# DUF4406 domain-containing protein (bacterial): antibody Fv interface notes

The target is a DUF4406 domain-containing protein from Bacteria.

Target sequence: MYIMIAGPYTSGSKNREKWKQNHKKMNKVAYEVHLKGHIPVIGVNVALPIIETVGFDKFEELMMPISLAMAHKCDAVLRIGGASIGADQEVEIFKGKGLPVYYNIDQISLEKV

Starting design, an antibody Fv: VH: QVQLVQSGAEVKKPGSSVKVSCKASGGIFEDDIFSWVRQAPGQGLEWMGWIFVLLRRTNYAQKFQGRVIITADESSNTAYMELNSLKSEDTAVYYCAKDPDVDYDDDDDDDQDYLDIWGQGTMVTVSS VL: DIVLTQTPLSLPVSLGDQASISCRSSQSILYDNGKLLIHWYLQKPGQSPKLLIYKTSNRASGVPDRFSGSGSGTDFTLKISRVEAEDLGVYFCSQRVGEQPTTFGAGTKLELK

Here is the predicted structure of the unmutated complex.
């Protein structure tokens, strides 16, 4: 499955080290999804390199629109971390489609039988 | 040390607009979050909204949604608050304030910041 | 929105008295098991508010140690061990959780009897 990892990134904080920690947590979880034989998808990993290139004043234009578009292409979502309006918006796409919503890595079955 | 210097007092007619400026000196303006807070005479503090300059992200109090516009100009290190369709009830002192600088080694980042530095306030009087 | 209720609204004192101001919140638990934190501001007559106590119990720079903040859950307290003339004014409690709106208590006026 293509499994989106939905979690906080900026968290309403201006602390860029917190942003890095949140991003690292998403990537660590993505590796666990990979070990289970699934394809991890993180919207931040697609949008952020573009934002770093064209400027952070484009953040609102790029981050959520790209992430939501990618969510529509995924089979399931894994919700991690604390409060995040953006992560909850991603989860709502999967709920609206009746697709799996996971809250713990242990809920995800190995891809191979 | 960071200072916030606001534009001078204004007298406005009902139905008009006001734009208050808040110039930051010192610090790194583009990384800052600025809030606007007003205080009617003899009343308490009322939060109007904030801007995260880096992201151009704004958040407005529901009471002011549709009437308030908060902007920032990085070239002049100035934040602005514009309030439209003024009423006599909008007579108040308008303050800008900024969030604290990032604490470089706080492992307990709780995302519950305060208003560290306040401007001197701008009196806006709305009368016919 | 988190509602903050301050009591009392007016606190008449004599110089040298102890003073205690309460701030009660409408919520106690944040998303992700975080604890609500309260900030305190003092506004002296004719002046802008100034930060006094941040994150419940931390004194801002230059604030005398006769000021102390405490509390948890929904109940928070500011104490002044010995009131001095420069302490007179209006005290506001406040909170801001992530990207949610900032709210203030209605204020407590500390004034001479």
């Amino acid at each position: 499955m293509y499994i989106m990892i939905a979690g906080p990134y900026t968290s309403g904080s201006k602390n860029r080290e917190k942003w890095k920690q949140n991003h690292k947590k998403m990537n660590k979880v993505a590796y666990e999804v990979h070990l289970k034989g699934h394809i991890p998808v993180i919207g931040v990993n697609v949008a952020l390199p573009i934002i770093e290139t064209v400027g952070f004043d484009k953040f609102e234009e790029l981050m959520m629109p790209i992430s939501l578009a990618m969510a529509h292409k995924c089979d399931a979502v894994l919700r991690i971390g604390g409060a995040s309006i953006g992560a909850d918006q991603e989860v709502e796409i999967f709920k609206g489609k009746g697709l799996p919503v996971y809250y713990n890595i242990d809920q995800i079955s190995l891809e191979k039988v | 040390q960071v200072q916030l210097v606001q534009s001078g007092a204004e007298v406005k007619k009902p139905g008009s607009s006001v734009k208050v400026s808040c110039k930051a000196s010192g610090g790194i303006f583009e990384d800052d979050i600025f809030s606007w807070v007003r205080q009617a005479p003899g009343q308490g503090l009322e939060w109007m909204g904030w801007i995260f300059v880096l992201l151009r992200r704004t958040n407005y109090a529901q009471k002011f949604q549709g009437r308030v516009i908060i902007t920032a100009d990085e070239s002049s290190n100035t934040a602005y608050m514009e309030l439209n369709s003024l009423k006599s009830e909008d007579t108040a002192v308008y303050y800008c304030a900024k969030d604290p600088d990032v604490d470089y080694d706080d492992d307990d980042d709780d995302d519950q910041d305060y208003l560290d530095i306040w401007g001197q306030g701008t009196m806006v009087t709305v009368s016919s | 929105d988190i509602v903050l209720t301050q009591t009392p609204l007016s606190l008449p004192v004599s110089l040298g008295d102890q003073a205690s101001i309460s701030c009660r919140s409408s919520q106690s638990i944040l998303y992700d098991n975080g604890k609500l934190l309260i900030h305190w501001y003092l506004q002296k007559p004719g002046q802008s508010p100034k930060l006094l106590i941040y994150k419940t119990s931390n004194r801002a720079s230059g604030v005398p140690d006769r000021f102390s903040g405490s509390g948890s859950g929904t109940d928070f307290t500011l104490k002044i061990s010995r009131v001095e003339a420069e302490d007179l004014g209006v005290y506001f409690c406040s909170q801001r959780v992530g990207e949610q709106p900032t709210t203030f208590g209605a204020g407590t006026k500390l004034e001479l009897k």

Everything said here about structure or binding is computed by a model; none of it has been measured.

## Light-chain CDR3 and the Thr10–Ser13 loop

Trial 1 combines two mutations, H:p.Pro100Asp in heavy CDR3 and L:p.Glu99Asn in light CDR3. Binder residues carry the prefix H: or L: and are numbered sequentially along each chain; residues without a prefix belong to the target. In the starting design, the backbone of H:Pro100 hydrogen-bonds to Lys14, while L:Glu99 rests against Gly12. Predicted affinity falls, and the starting design remains the working design. The model settles on no reliable arrangement for the double mutant, so there are no new contacts to read, and the loss cannot be assigned to either mutation.

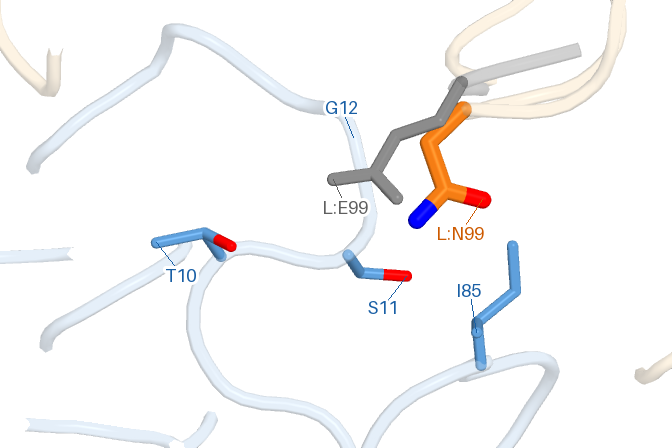
Close-up of L:p.Glu99Asn near target residues Thr10, Ser11, Gly12 and Ile85, with the old side chain in gray, the new one in orange and the target in blue. In every panel, a dashed line is a polar contact in that particular model; some don't hold up in repeat predictions, and the text doesn't count them.

Trial 2 returns to the same light-chain position with L:p.Glu99Tyr alone. The glutamate it replaces touches only Gly12, in a loop that offers no positive charge at that point. The mutation brings a large predicted gain and becomes part of the working design. L:Tyr99 now lies against Thr10, Gly12 and Ser13, and its side chain hydrogen-bonds to the backbone of Ser13. A likely reason is that a broad, neutral aromatic ring covers this small-residue loop better than a charged chain does. The heavy chain shifts too: H:Asp99 and H:Asp113 gain salt bridges with Lys14, while H:Arg57 loses its hydrogen bond to Thr10.

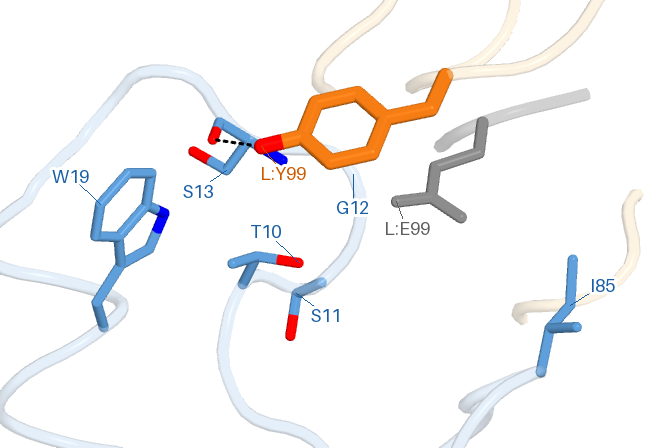
Close-up of L:p.Glu99Tyr with target residues Thr10, Ser11, Gly12, Ser13, Trp19 and Ile85.

## Heavy CDR1, CDR2 and the base of CDR3 around Lys14 and Trp19

Trial 3 tests H:p.Leu55Tyr in heavy CDR2. H:Leu55 sits against Trp19 and Phe59, two aromatic residues on the target's helices. Predicted affinity drops steeply, and the mutation is dropped. The tyrosine version has no dependable modelled pose, so its contacts are unknown. One plausible inference is that this greasy site suits the compact leucine and has trouble taking a larger side chain with a polar hydroxyl.

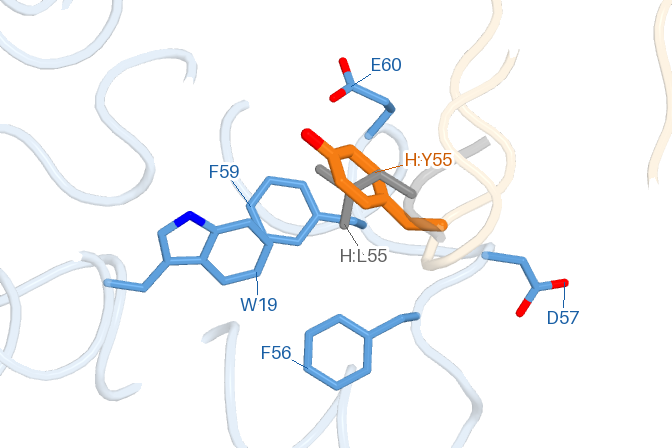
Close-up of H:p.Leu55Tyr with target residues Trp19, Phe56, Asp57, Phe59 and Glu60.

Trial 4 makes the mutation H:p.Asp32Trp in heavy CDR1, where the aspartate forms a salt bridge with Lys14. Predicted affinity shows no clear change, so the working design keeps its aspartate. H:Trp32 finds no lasting contact with the target, although H:Tyr104 in CDR3 now reaches Glu17. Losing the salt bridge seems to cost little, perhaps because H:Asp99 and H:Asp113 also offer negative charge to Lys14.

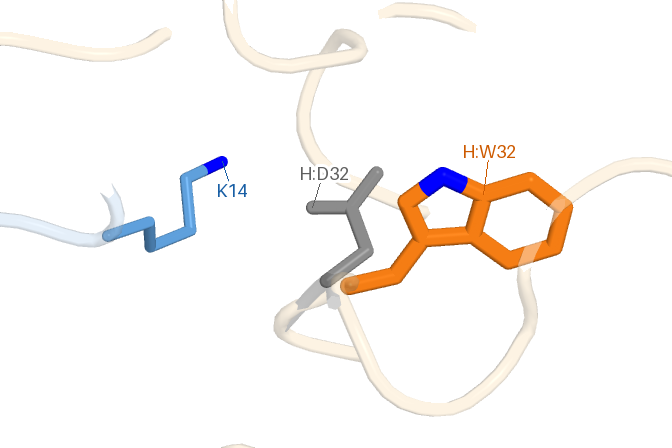
Close-up of H:p.Asp32Trp with target residue Lys14.

Trial 5 turns to H:p.Asp99His, near the start of heavy CDR3. H:Asp99 packs against Lys14 and forms a salt bridge with it. The mutation is predicted to diminish binding severely and is not carried forward. No trustworthy pose emerges for the histidine. The probable cause is the loss of a negative charge facing a lysine, since histidine is neutral or positive and cannot replace it.

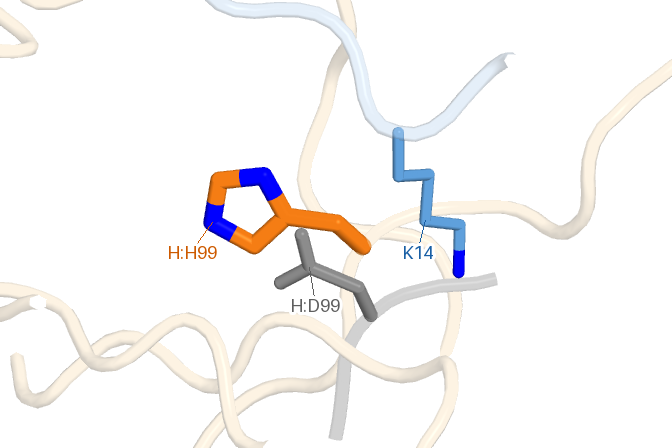
Close-up of H:p.Asp99His with target residue Lys14.

Trial 6 pairs H:p.Leu54Arg in CDR2 with H:p.Asp111Glu in CDR3. H:Leu54 packs on Arg16, Trp19 and Phe56; H:Asp111 touches Gly12 and Ser13, hydrogen-bonds to Ser13 and forms a salt bridge with Lys18. The pair comes out level with the working design, which stays as it is. H:Arg54 still covers Trp19 but leaves Phe56 and brings its positive charge close to that of Arg16. H:Glu111 keeps both the hydrogen bond and the salt bridge, as expected of a side chain with the same charge and one more carbon. Because the mutations are tested together, a small cost from one could be hidden by a small benefit from the other.

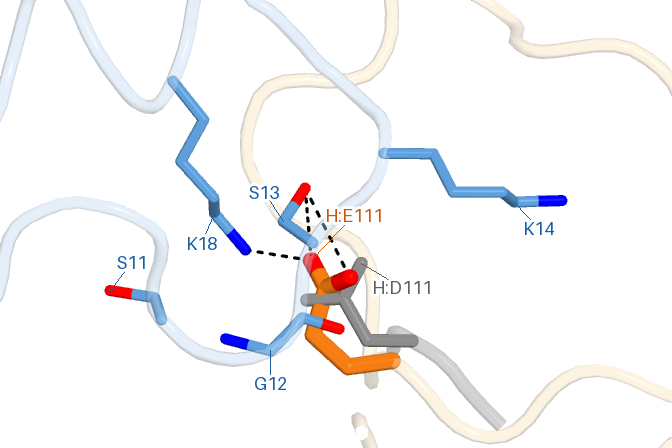
Close-up of H:p.Asp111Glu with target residues Ser11, Gly12, Ser13, Lys14 and Lys18.

Trial 7 joins H:p.Asp32Leu in heavy CDR1 to L:p.Tyr31Ser in light CDR1. The aspartate is paired with Lys14, and the tyrosine rests on Ala83 on another side of the site. Predicted affinity decreases, and neither mutation is kept. H:Leu32 makes only marginal contact with Lys14, and L:Ser31 has no stable target contact. Within heavy CDR3, H:Asp110 takes up bonds to Ser13 and Lys18, while H:Asp111 gives up its hydrogen bond to Ser13. Both new side chains lose contact, which fits the decline, but the trial cannot say which one matters more.

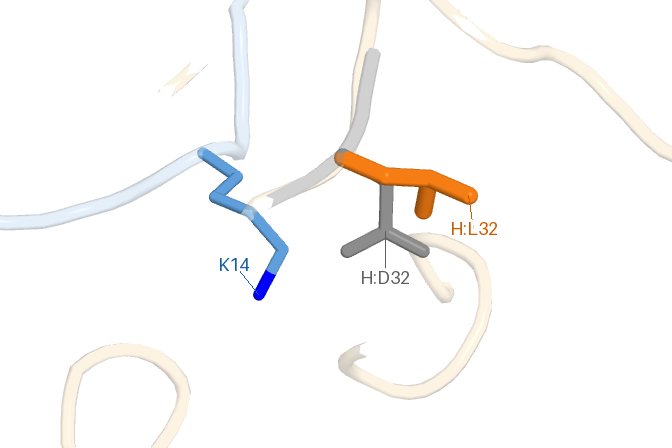
Close-up of H:p.Asp32Leu with target residue Lys14.

Trial 8 applies H:p.Leu54Ile and H:p.Asp99Asn together. H:Leu54 covers Arg16, Trp19 and Phe56, and H:Asp99 holds its salt bridge with Lys14. The result is a large predicted loss, leaving the working design unchanged. Again the model gives no firm pose. Asparagine is close to aspartate in size but has no charge, so the missing salt bridge is a reasonable suspect; the isoleucine's share remains unknown.

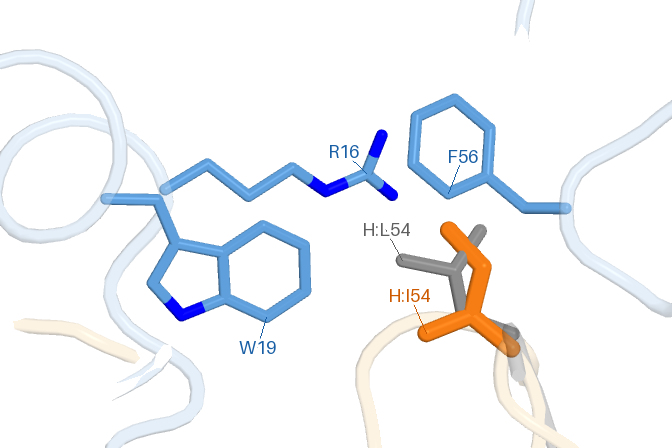
Close-up of H:p.Leu54Ile with target residues Arg16, Trp19 and Phe56.

Trial 9 changes both heavy CDR1 and CDR2, with H:p.Asp32Ser and H:p.Arg57Lys. H:Asp32 forms a salt bridge with Lys14, and H:Arg57 packs on Glu60 and forms a salt bridge with it. Predicted affinity rises, and both mutations enter the working design. H:Ser32 has no steady partner on the target, whereas H:Lys57 keeps the packing and the salt bridge with Glu60, as another positive side chain might. H:Tyr104 also gains contact with Glu17. These contacts do not show where the improvement comes from, and the two mutations are not separated.

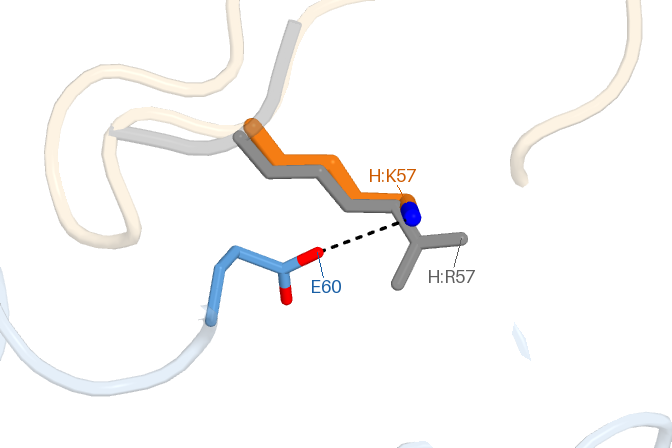
Close-up of H:p.Arg57Lys with target residue Glu60.

Trial 10 is a single mutation, H:p.Leu54Met, in heavy CDR2. The leucine packs on Arg16, Trp19 and Phe56, and its backbone hydrogen-bonds to the backbone of Asp57. Predicted affinity barely moves, and leucine stays. Methionine reproduces the same packing and the same backbone bond, probably because it is also nonpolar and of similar size.

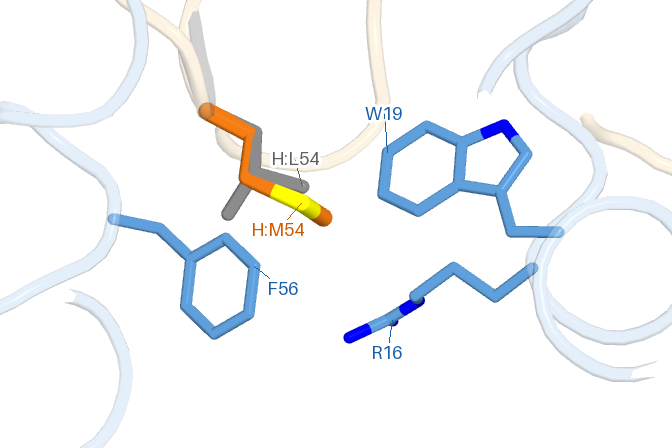
Close-up of H:p.Leu54Met with target residues Arg16, Trp19 and Phe56.

## The acidic stretch of heavy CDR3 along Asn15–Lys18

Trial 11 introduces H:p.Asp107Val in the run of aspartates in heavy CDR3. The old aspartate has no steady contact with the target. The mutation is predicted to boost binding, and it joins the working design. H:Val107 packs on Glu17 and Lys18, where a nonpolar side chain can probably rest against the carbon-rich parts of both residues. Nearby, the backbones of H:Asp103 and H:Tyr104 gain hydrogen bonds to Asn15, while that of H:Pro100 loses its bond to Lys14.

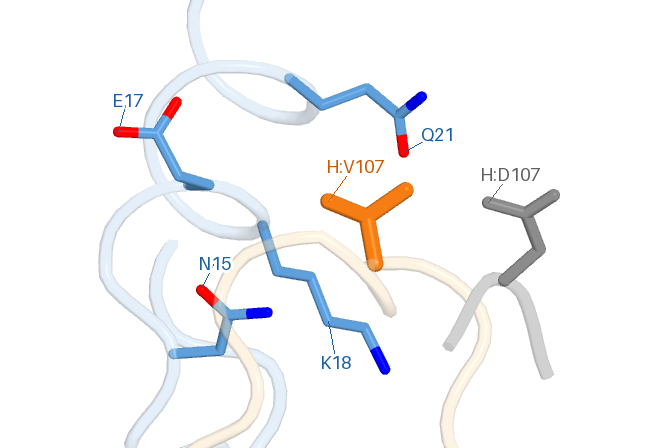
Close-up of H:p.Asp107Val, with the old binder laid onto the new pose, and target residues Asn15, Glu17, Lys18 and Gln21.

Trial 12 combines H:p.Phe52His in CDR2 with H:p.Asp99Gln in CDR3. H:Phe52 packs on Lys14 and Trp19; H:Asp99 packs on Lys14 and forms a salt bridge with it. Predicted affinity falls a long way, and the working design stands. With no reliable pose to inspect, the cause stays open, though glutamine, being uncharged, cannot restore the salt bridge. Histidine's smaller, more polar ring may add to the loss, but this trial does not isolate it.

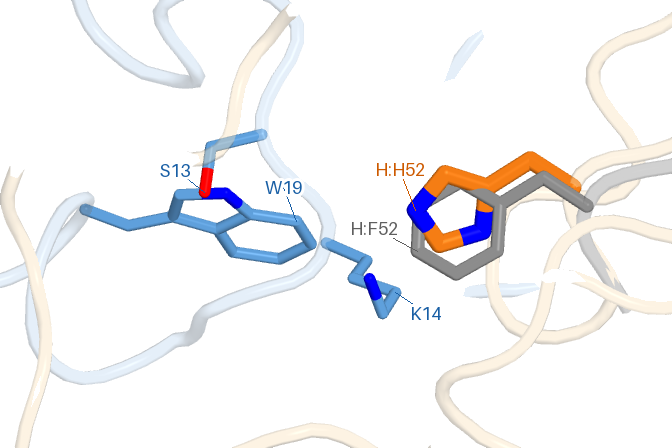
Close-up of H:p.Phe52His with target residues Ser13, Lys14 and Trp19.

Trial 13 places a proline next to H:Val107, as H:p.Asp108Pro. H:Asp108 itself has no steady target contact. A severe predicted loss follows, and the mutation is rejected. H:Pro108 does not touch the target either, but its surroundings change: the backbones of H:Asp103 and H:Tyr104 lose their hydrogen bonds to Asn15, and H:Tyr104 moves off Glu17. Proline restricts the backbone, so a disturbed loop shape is the likeliest explanation.

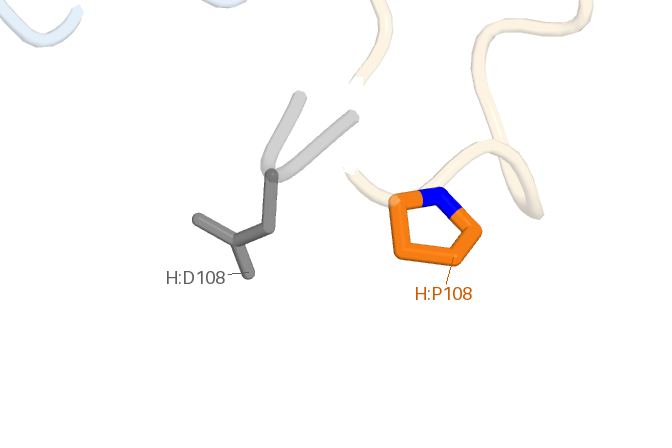
Close-up of H:p.Asp108Pro, with the old binder laid onto the new pose and no target residue close enough to be drawn.

## Light-chain CDR1 beside Ala83–Asp88

Trial 14 revisits light CDR1 with L:p.Tyr31Asp. In the working design, L:Tyr31 packs on Ala83, Ser84 and Ile85, and its side chain hydrogen-bonds to the backbone of Ser84 and to Asp88. Predicted affinity is essentially unchanged, so the tyrosine remains. L:Asp31 only grazes Ala83. The contacts do not explain why losing so much of this patch costs so little.

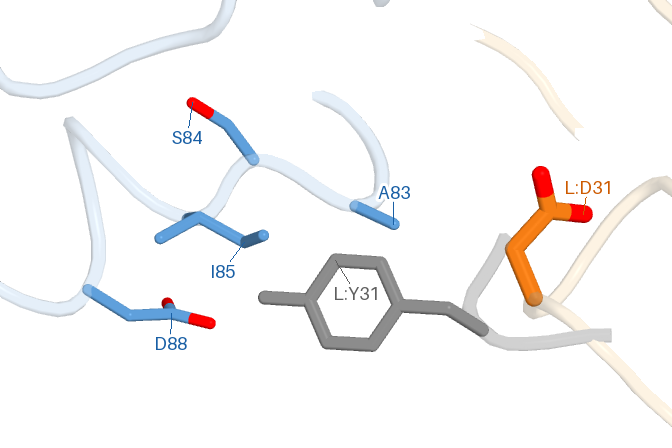
Close-up of L:p.Tyr31Asp with target residues Ala83, Ser84, Ile85 and Asp88.

## The best design and what this target wants

The best design carries L:p.Glu99Tyr, H:p.Asp32Ser, H:p.Arg57Lys and H:p.Asp107Val. Its predicted affinity is far above that of the starting design, and the model is confident of its interface.

Final design: VH: QVQLVQSGAEVKKPGSSVKVSCKASGGIFEDSIFSWVRQAPGQGLEWMGWIFVLLRKTNYAQKFQGRVIITADESSNTAYMELNSLKSEDTAVYYCAKDPDVDYDDVDDDDQDYLDIWGQGTMVTVSS VL: DIVLTQTPLSLPVSLGDQASISCRSSQSILYDNGKLLIHWYLQKPGQSPKLLIYKTSNRASGVPDRFSGSGSGTDFTLKISRVEAEDLGVYFCSQRVGYQPTTFGAGTKLELK

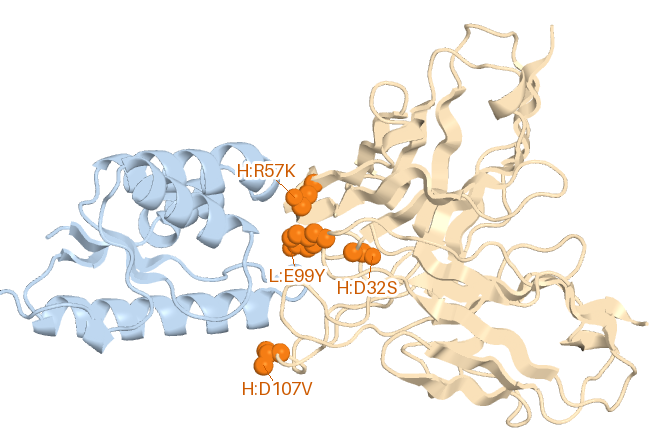
The whole final complex, with the target in pale blue, the binder in pale orange and the side chains that differ from the start as orange spheres.

The predictions favor a binder that treats Lys14 as an anchor for negative charge. H:Asp99 is the key partner: every replacement tried there accompanies a large predicted loss, although only histidine is tested alone. H:Asp32 faces the same lysine but appears dispensable.

Around Trp19, Phe56 and Phe59, the predictions favor nonpolar side chains. Leucine is strongly preferred over tyrosine at H:55, while H:54 accepts methionine. Keeping H:Phe52 looks prudent, on less certain evidence. Glu60 calls for a positive partner at H:57, and lysine keeps that salt bridge.

Along Thr10–Ser13, a tyrosine at L:99 is the clearest single improvement. In heavy CDR3, a small nonpolar residue at H:107 suits Glu17 and Lys18, and an acid at H:111 can pair with Lys18. Proline at H:108 is best avoided, even though that position touches nothing. L:Tyr31 makes many modelled contacts, yet aspartate does about as well there, which is a reminder that a well-filled contact patch need not be one that binding depends on.